Mutating a minibinder against DarP

The starting design was a 64-residue minibinder that laid its first two helices against a mostly helical patch of its target, the dual-action ribosomal maturation protein DarP from Neisseriales. Every complex described here was modeled, and every binding outcome was predicted from those models rather than measured.

Target sequence: MSDPKQHGQDEPISKSQRKRDVEARQDLGEELVNLSVDTLKKMNLPEDLFQAIRDCKRFTAHGAIKRQKQYIGKLMRDVDPEPIEKHLSVLKGESNEHNAWLHLLERWRERLLTDDAMLPTFLADFPGADVQLLRTLIRNARKEKLENKPPKSSRTLFQAMKEVIPEPGVPKRQNDSEDEEA

Starting binder sequence: QSLTISKLFALAVKIAEELGGDEEDVLEFWEDYDAEEYENLSNEEKIEKLKEEIKKFLEKKKKQ

Backbone model:
């Protein structure tokens, strides 16, 4: 019976863990190469890493790109990855918010087309909407579906809803009266 | 500063009323409205196209 040894208390990193750590740094470095230069400037990267990434973006030969990505991965071993990972997570969250916004629009369109009670609910949530326009588009989209016509009113409804449901992270445009004379 | 669909709809009502029609004429006209035909037009071109289409629609309706 082999004796249990407490090798894990001091957290010696196994050979398999070291390999995963190296691959993670390589992967993180490669993600940075895919970002715009303007985005990279906001991340406060060490100058040598930033320049290596810019050089990689300039290269066109596959061998040069591969060697540069390996060099970037090596440089990544000497940086704290946490601020970089946090920044990448924020950028990914913005993309996820955009997709969630598109899905919200799709769900609302389906609700509006299938349930007459949904228009008052929608207007309560989005009071800037033009009620007569939406009513007309809903009616026309339903008619198109019944008659197996191209769904042009359904597409127009989706675009009209984009004008009303704000996209996350995009400045909201106020359609209020600009001037009041009387 | 592209005209929104909501603004084009409101403008269509105004145009129809100036030409002797009403909002109900616009609702009927809108059954065949195709946003793709307006998509790449300037704001001035959108307004002119809308005026022509409504005028044609109202003239056609008078003959019926």
């Amino acid at each position: 019976m082999s004796d249990p040894k407490q090798h894990g208390q001091d957290e010696p990193i196994s050979k398999s863990q070291r390999k995963r750590d190296v691959e993670a740094r390589q992967d993180l470095g490669e993600e940075l190469v895919n970002l715009s230069v303007d985005t990279l400037k906001k991340m406060n990267l060490p100058e040598d890493l930033f320049q290596a990434i810019r050089d990689c973006k300039r290269f066109t030969a596959h061998g040069a790109i591969k060697r540069q990505k390996q060099y970037i991965g090596k440089l990544m071993r000497d940086v704290d990855p946490e601020p970089i990972e946090k920044h990448l997570s924020v950028l990914k969250g913005e993309s996820n918010e955009h997709n969630a916004w598109l899905h919200l629009l799709e769900r609302w369109r389906e609700r509006l087309l299938t349930d007459d009670a949904m228009l008052p609910t929608f207007l309560a949530d989005f009071p800037g909407a033009d009620v007569q326009l939406l009513r007309t588009l809903i009616r026309n989209a339903r008619k198109e579906k019944l008659e197996n016509k191209p769904p042009k009113s359904s597409r127009t409804l989706f675009q009209a809803m984009k004008e009303v449901i704000p996209e996350p992270g995009v400045p909201k445009r106020q359609n209020d009266s600009e001037d009041e004379e009387a | 500063q592209s005209l929104t669909i909501s603004k084009l709809f409101a403008l269509a009502v105004k145009i129809a009323e100036e030409l002797g029609g009403d909002e109900e004429d616009v609702l009927e006209f809108w059954e065949d409205y195709d946003a793709e035909e307006y998509e790449n037009l300037s704001n001035e071109e959108k307004i002119e196209k809308l005026k022509e289409e409504i005028k044609k629609f109202l003239e056609k309706k008078k003959k019926q």

On the binder's first helix, I5 nestled against the target's L133, T156, Q159 and E163 and made a backbone hydrogen bond to E163. Beside it, S6 hydrogen-bonded to target D130, and F9 rested on target Q132 and L133. The second helix brought E23, L27, W30 and E31 alongside the target stretch from Q132 to K143. Farther along, the binder's Y33, D34 and E36 met the target's T156, K152 and R155, respectively. Each mutant was made from, and compared with, the best design so far: the incumbent.

1. E31R left predicted binding about where it was. On the binder's second helix, the glutamate had leaned on target N140 and formed a salt bridge with K143. Arginine touched both and hydrogen-bonded to N140, but put its positive charge near that of K143. The new bond and the less favorable charge may have offset each other, and the starting design remained the incumbent.

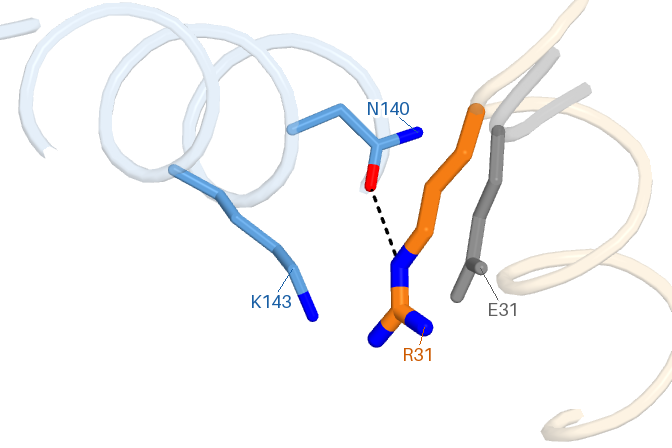
E31R beside target N140 and K143, with the old side chain in gray, the new one in orange and target residues in blue. In every panel, a dashed line is a polar contact in that particular model; the text counts only contacts that most of the models share.

2. F9I was predicted to diminish binding. The phenylalanine had lain against target Q132 and L133, whereas the isoleucine mutant could not be placed reliably. Both residues are hydrophobic, so the size or flat shape of the ring probably mattered.

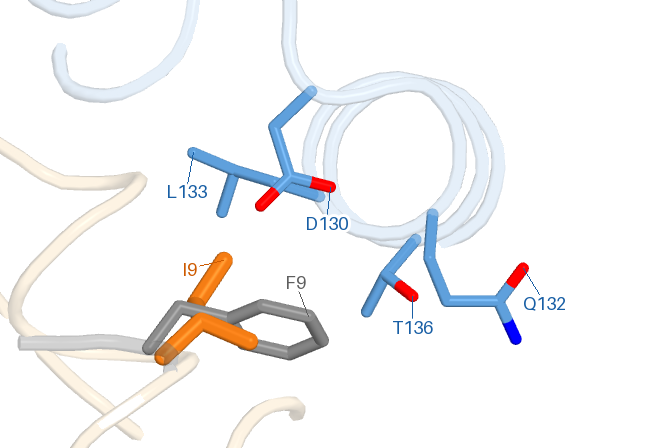
F9I overlaid on the incumbent's pose, with target D130, Q132, L133 and T136.

3. E36Q made no appreciable difference to predicted binding. On the binder's third helix, a salt bridge to target R155 became a hydrogen bond, suggesting that this contact did not need a negative charge. The incumbent kept E36.

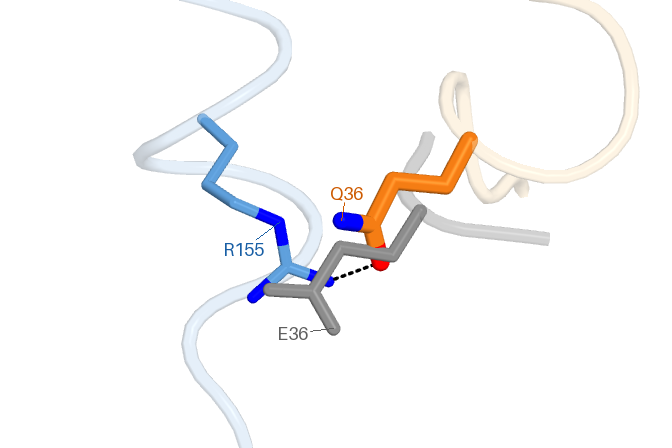
E36Q next to target R155.

4. L27E brought a predicted gain. Leucine, on the second helix, had rested on target T136. Glutamate preserved that contact, reached R139 to form a salt bridge, and made a backbone hydrogen bond with N140. Elsewhere, binder F9 picked up target T136 and binder S6 gained a backbone hydrogen bond to E163, while binder D34 and E36 lost their contacts with K152 and R155. Pairing an acid with the target's arginine plausibly helped outweigh those losses. This mutant became the incumbent.

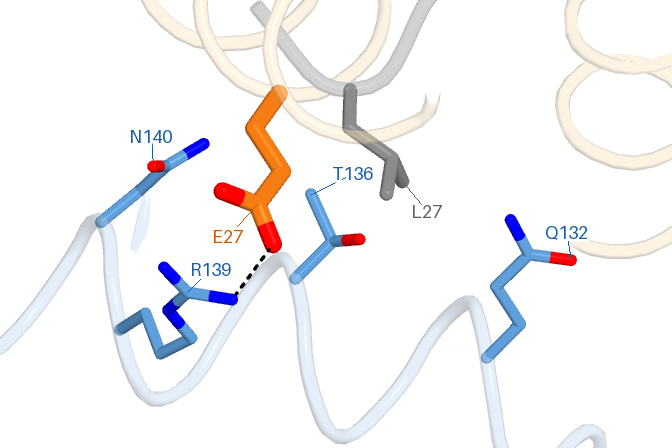
L27E among target Q132, T136, R139 and N140.

5. I5V+F9A+E27F produced a large predicted loss. It shrank two hydrophobic side chains that met target L133 and replaced the acid paired with R139. No dependable pose emerged, and the damage could not be assigned to any one mutation.

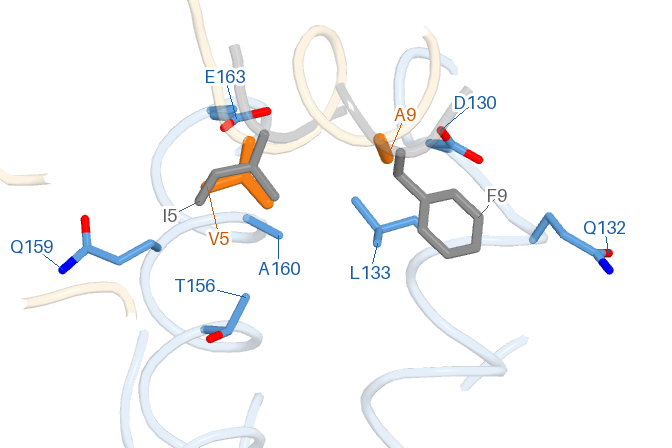
I5V+F9A with target residues including Q132, L133, T156 and E163.

6. With A10R, predicted binding held roughly steady. The alanine on the first helix had no lasting target contact. Arginine formed a salt bridge with target D130, but binder S6 lost its backbone hydrogen bond to E163. That may have been an even trade, and the mutant was set aside.

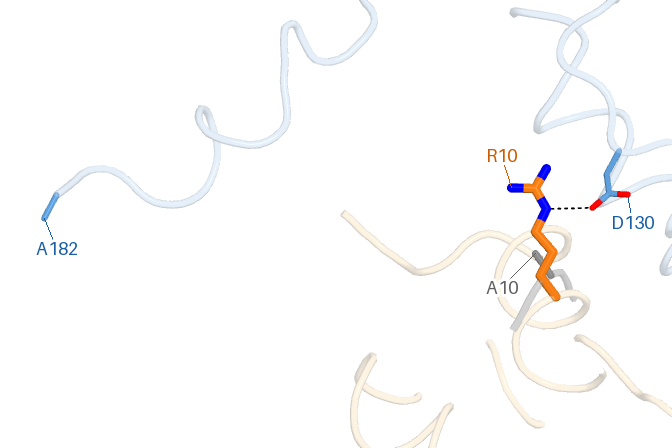
A10R with target D130 and A182.

7. I5K was predicted to diminish binding sharply. Isoleucine had fitted among target L133, T156, Q159 and E163, and with lysine the model found no convincing placement. Although E163 offered an opposite charge, this site appeared to prefer a compact, branched hydrocarbon to a flexible, charged chain.

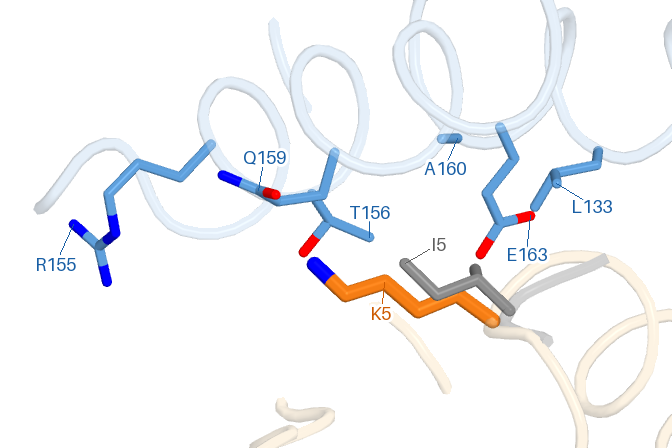
I5K overlaid on the incumbent's pose, with target residues including L133, T156, Q159 and E163.

8. Q1K was essentially neutral for predicted binding. Neither glutamine nor lysine at the binder's N-terminus held a steady contact with the target, so the added charge apparently had little to act on. Q1 stayed.

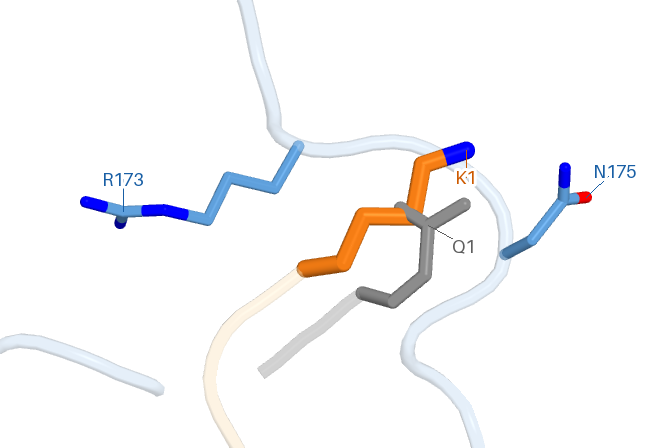
Q1K with target R173 and N175.

9. E31R, now made alongside E27, was predicted to boost binding. As before, arginine gave up the salt bridge to target K143, stayed close to that like charge, and hydrogen-bonded to N140. Its own contacts therefore did not explain the different outcome. Binder E27 sat one helical turn away and also engaged N140, so the two may have supported each other. The new incumbent carried L27E+E31R.

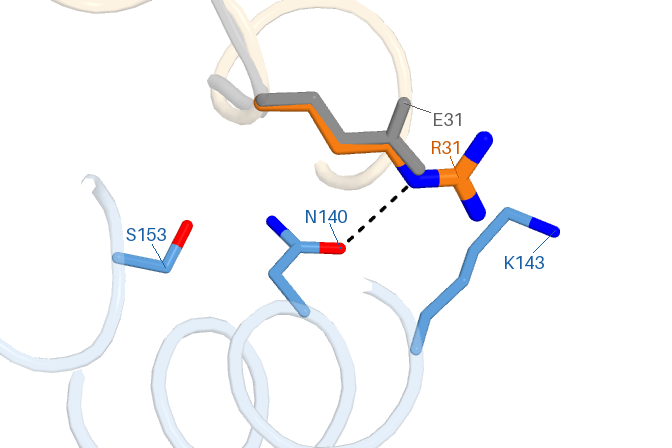
E31R with target N140, K143 and S153.

10. I5E+F9E+E23R led to a steep predicted loss. Two acids replaced the hydrophobic residues on target L133, and binder E23, which by then formed a salt bridge with target R139, had its charge reversed. Burying charge and bringing like charges together can both be costly, but the mutant had no trustworthy pose, and these possible causes could not be separated.

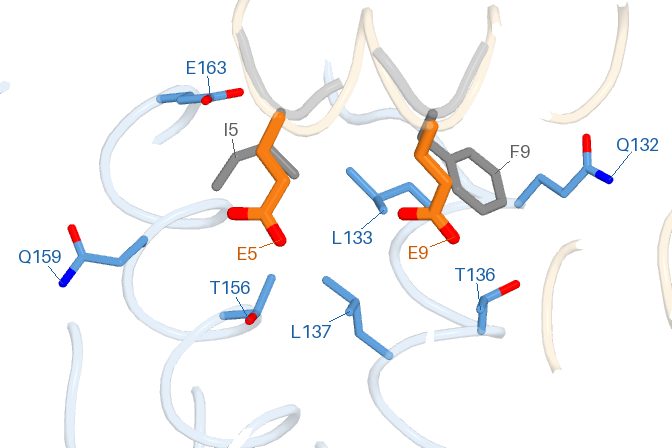
I5E+F9E overlaid on the incumbent's pose, with target residues including L133, T136, T156 and E163.

11. Q1N scarcely moved predicted binding. The shorter amide, like the glutamine before it, found no lasting partner on the target, and the incumbent stood.

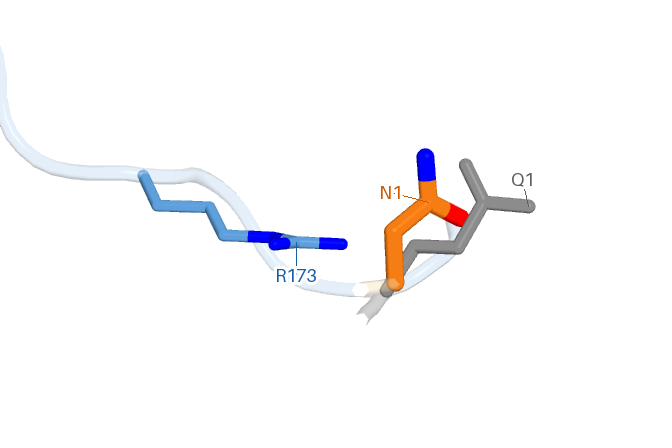
Q1N with target R173.

12. For F9L+E23F+D32N, the predicted loss was large. The mutations removed the ring lying on target Q132, L133 and T136, took away an acid paired with R139, and neutralized a second-helix aspartate that only grazed target K152. The mutant's position on the target was uncertain, as was each mutation's share of the loss.

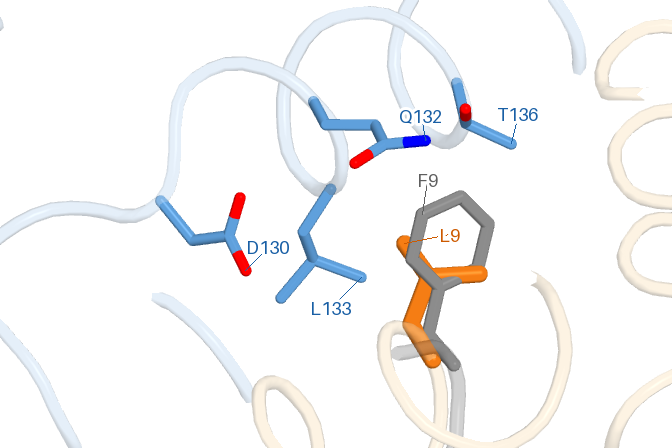
F9L with target D130, Q132, L133 and T136.

13. R31K was predicted to diminish binding greatly. Lysine still touched target N140 and still placed a positive charge near K143, but lacked arginine's hydrogen bond to N140 and its packing against K143. It seemed to pay the electrostatic price without the compensation that arginine's broad guanidinium group provided.

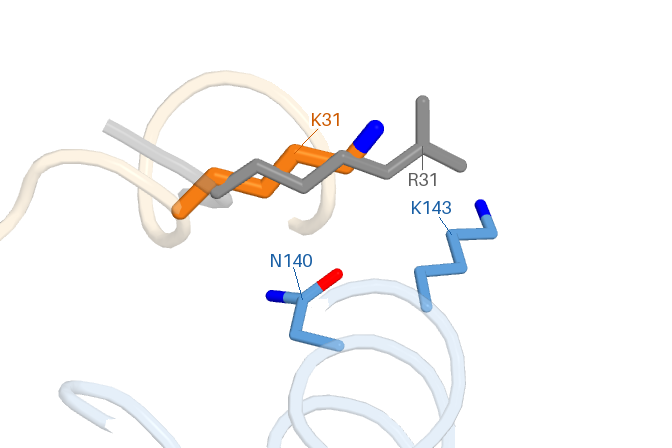
R31K beside target N140 and K143.

14. E27Q gave a large predicted loss. Glutamine is nearly the same shape as glutamate, yet it only brushed target T136 and R139. The salt bridge and the backbone hydrogen bond to N140 disappeared, as did the hydrogen bond from binder R31 to N140. This suggested that the negative charge helped seat the second helix, and it fitted the idea that positions 27 and 31 cooperated.

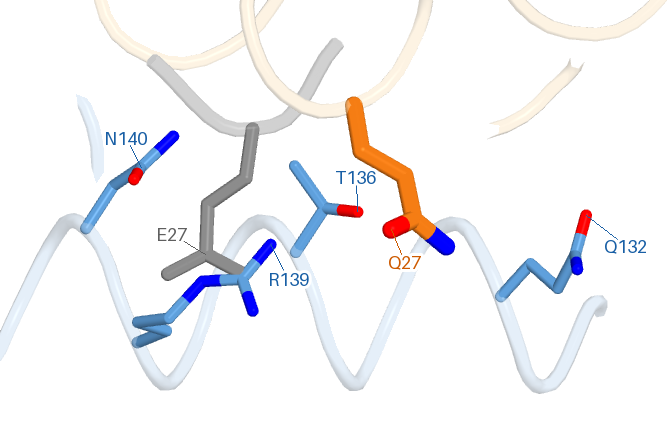
E27Q among target Q132, T136, R139 and N140.

15. F9L on its own was predicted to diminish binding severely. Without the ring across target Q132, L133 and T136, the binder had no well-defined placement. This mutation could thus have sufficed for the loss in mutant 12, though that did not clear the other two. Like isoleucine, leucine apparently could not replace the broad aromatic surface.

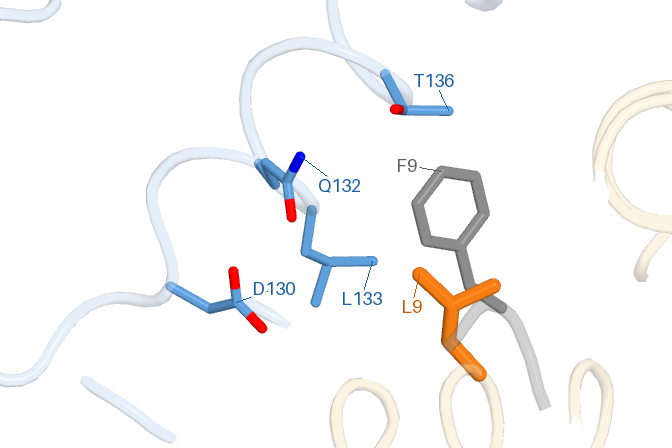
F9L beside target D130, Q132, L133 and T136.

16. S6R+A10R+Y33W yielded a predicted gain. Binder R6 lay against target D130, replacing serine's hydrogen bonds to D130 and E163. Where alanine had made no steady contact, binder R10 formed a salt bridge with D130 and both touched and hydrogen-bonded to Q132. In the loop after the second helix, W33 rested on target T156 as tyrosine had. Two arginines plausibly suited the acidic D130, but A10R alone had been neutral in an earlier incumbent and the others were never tried singly, so credit went to the combination. All three were carried forward.

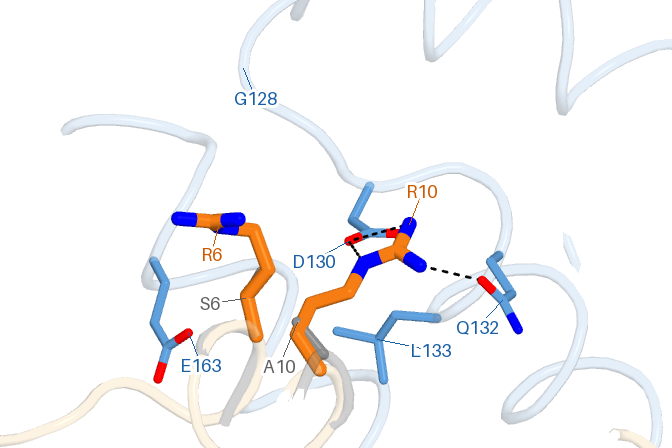
S6R+A10R with target G128, D130, Q132, L133 and E163.

The best design overall was this last incumbent, S6R+A10R+L27E+E31R+Y33W. It showed a large predicted gain over the start, and its interface was modeled with confidence.

Final binder sequence: QSLTIRKLFRLAVKIAEELGGDEEDVEEFWRDWDAEEYENLSNEEKIEKLKEEIKKFLEKKKKQ

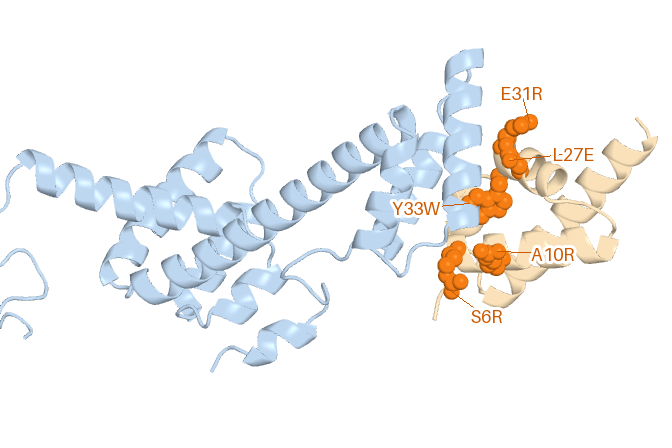
The whole final complex, with the target in pale blue, the binder in pale orange and side chains that differ from the start as orange spheres.

So what did DarP want from a binder? The predictions favored two hydrophobic anchors around target L133: isoleucine at binder position 5 and phenylalanine at 9. On the second helix, they favored glutamate at 27 to pair with target R139 and, with that acid present, arginine at 31 to hydrogen-bond to target N140. Arginines at 6 and 10 facing target D130 were favored as a set with tryptophan at 33 on target T156. Binder positions 1 and 36 were indifferent to the mutations tried.

The predictions argued against lysine at 5, and against several swaps that looked conservative: leucine or isoleucine at 9, glutamine at 27 and lysine at 31. At those positions, keeping only the hydrophobicity, only the shape or only the charge was not enough to preserve predicted binding.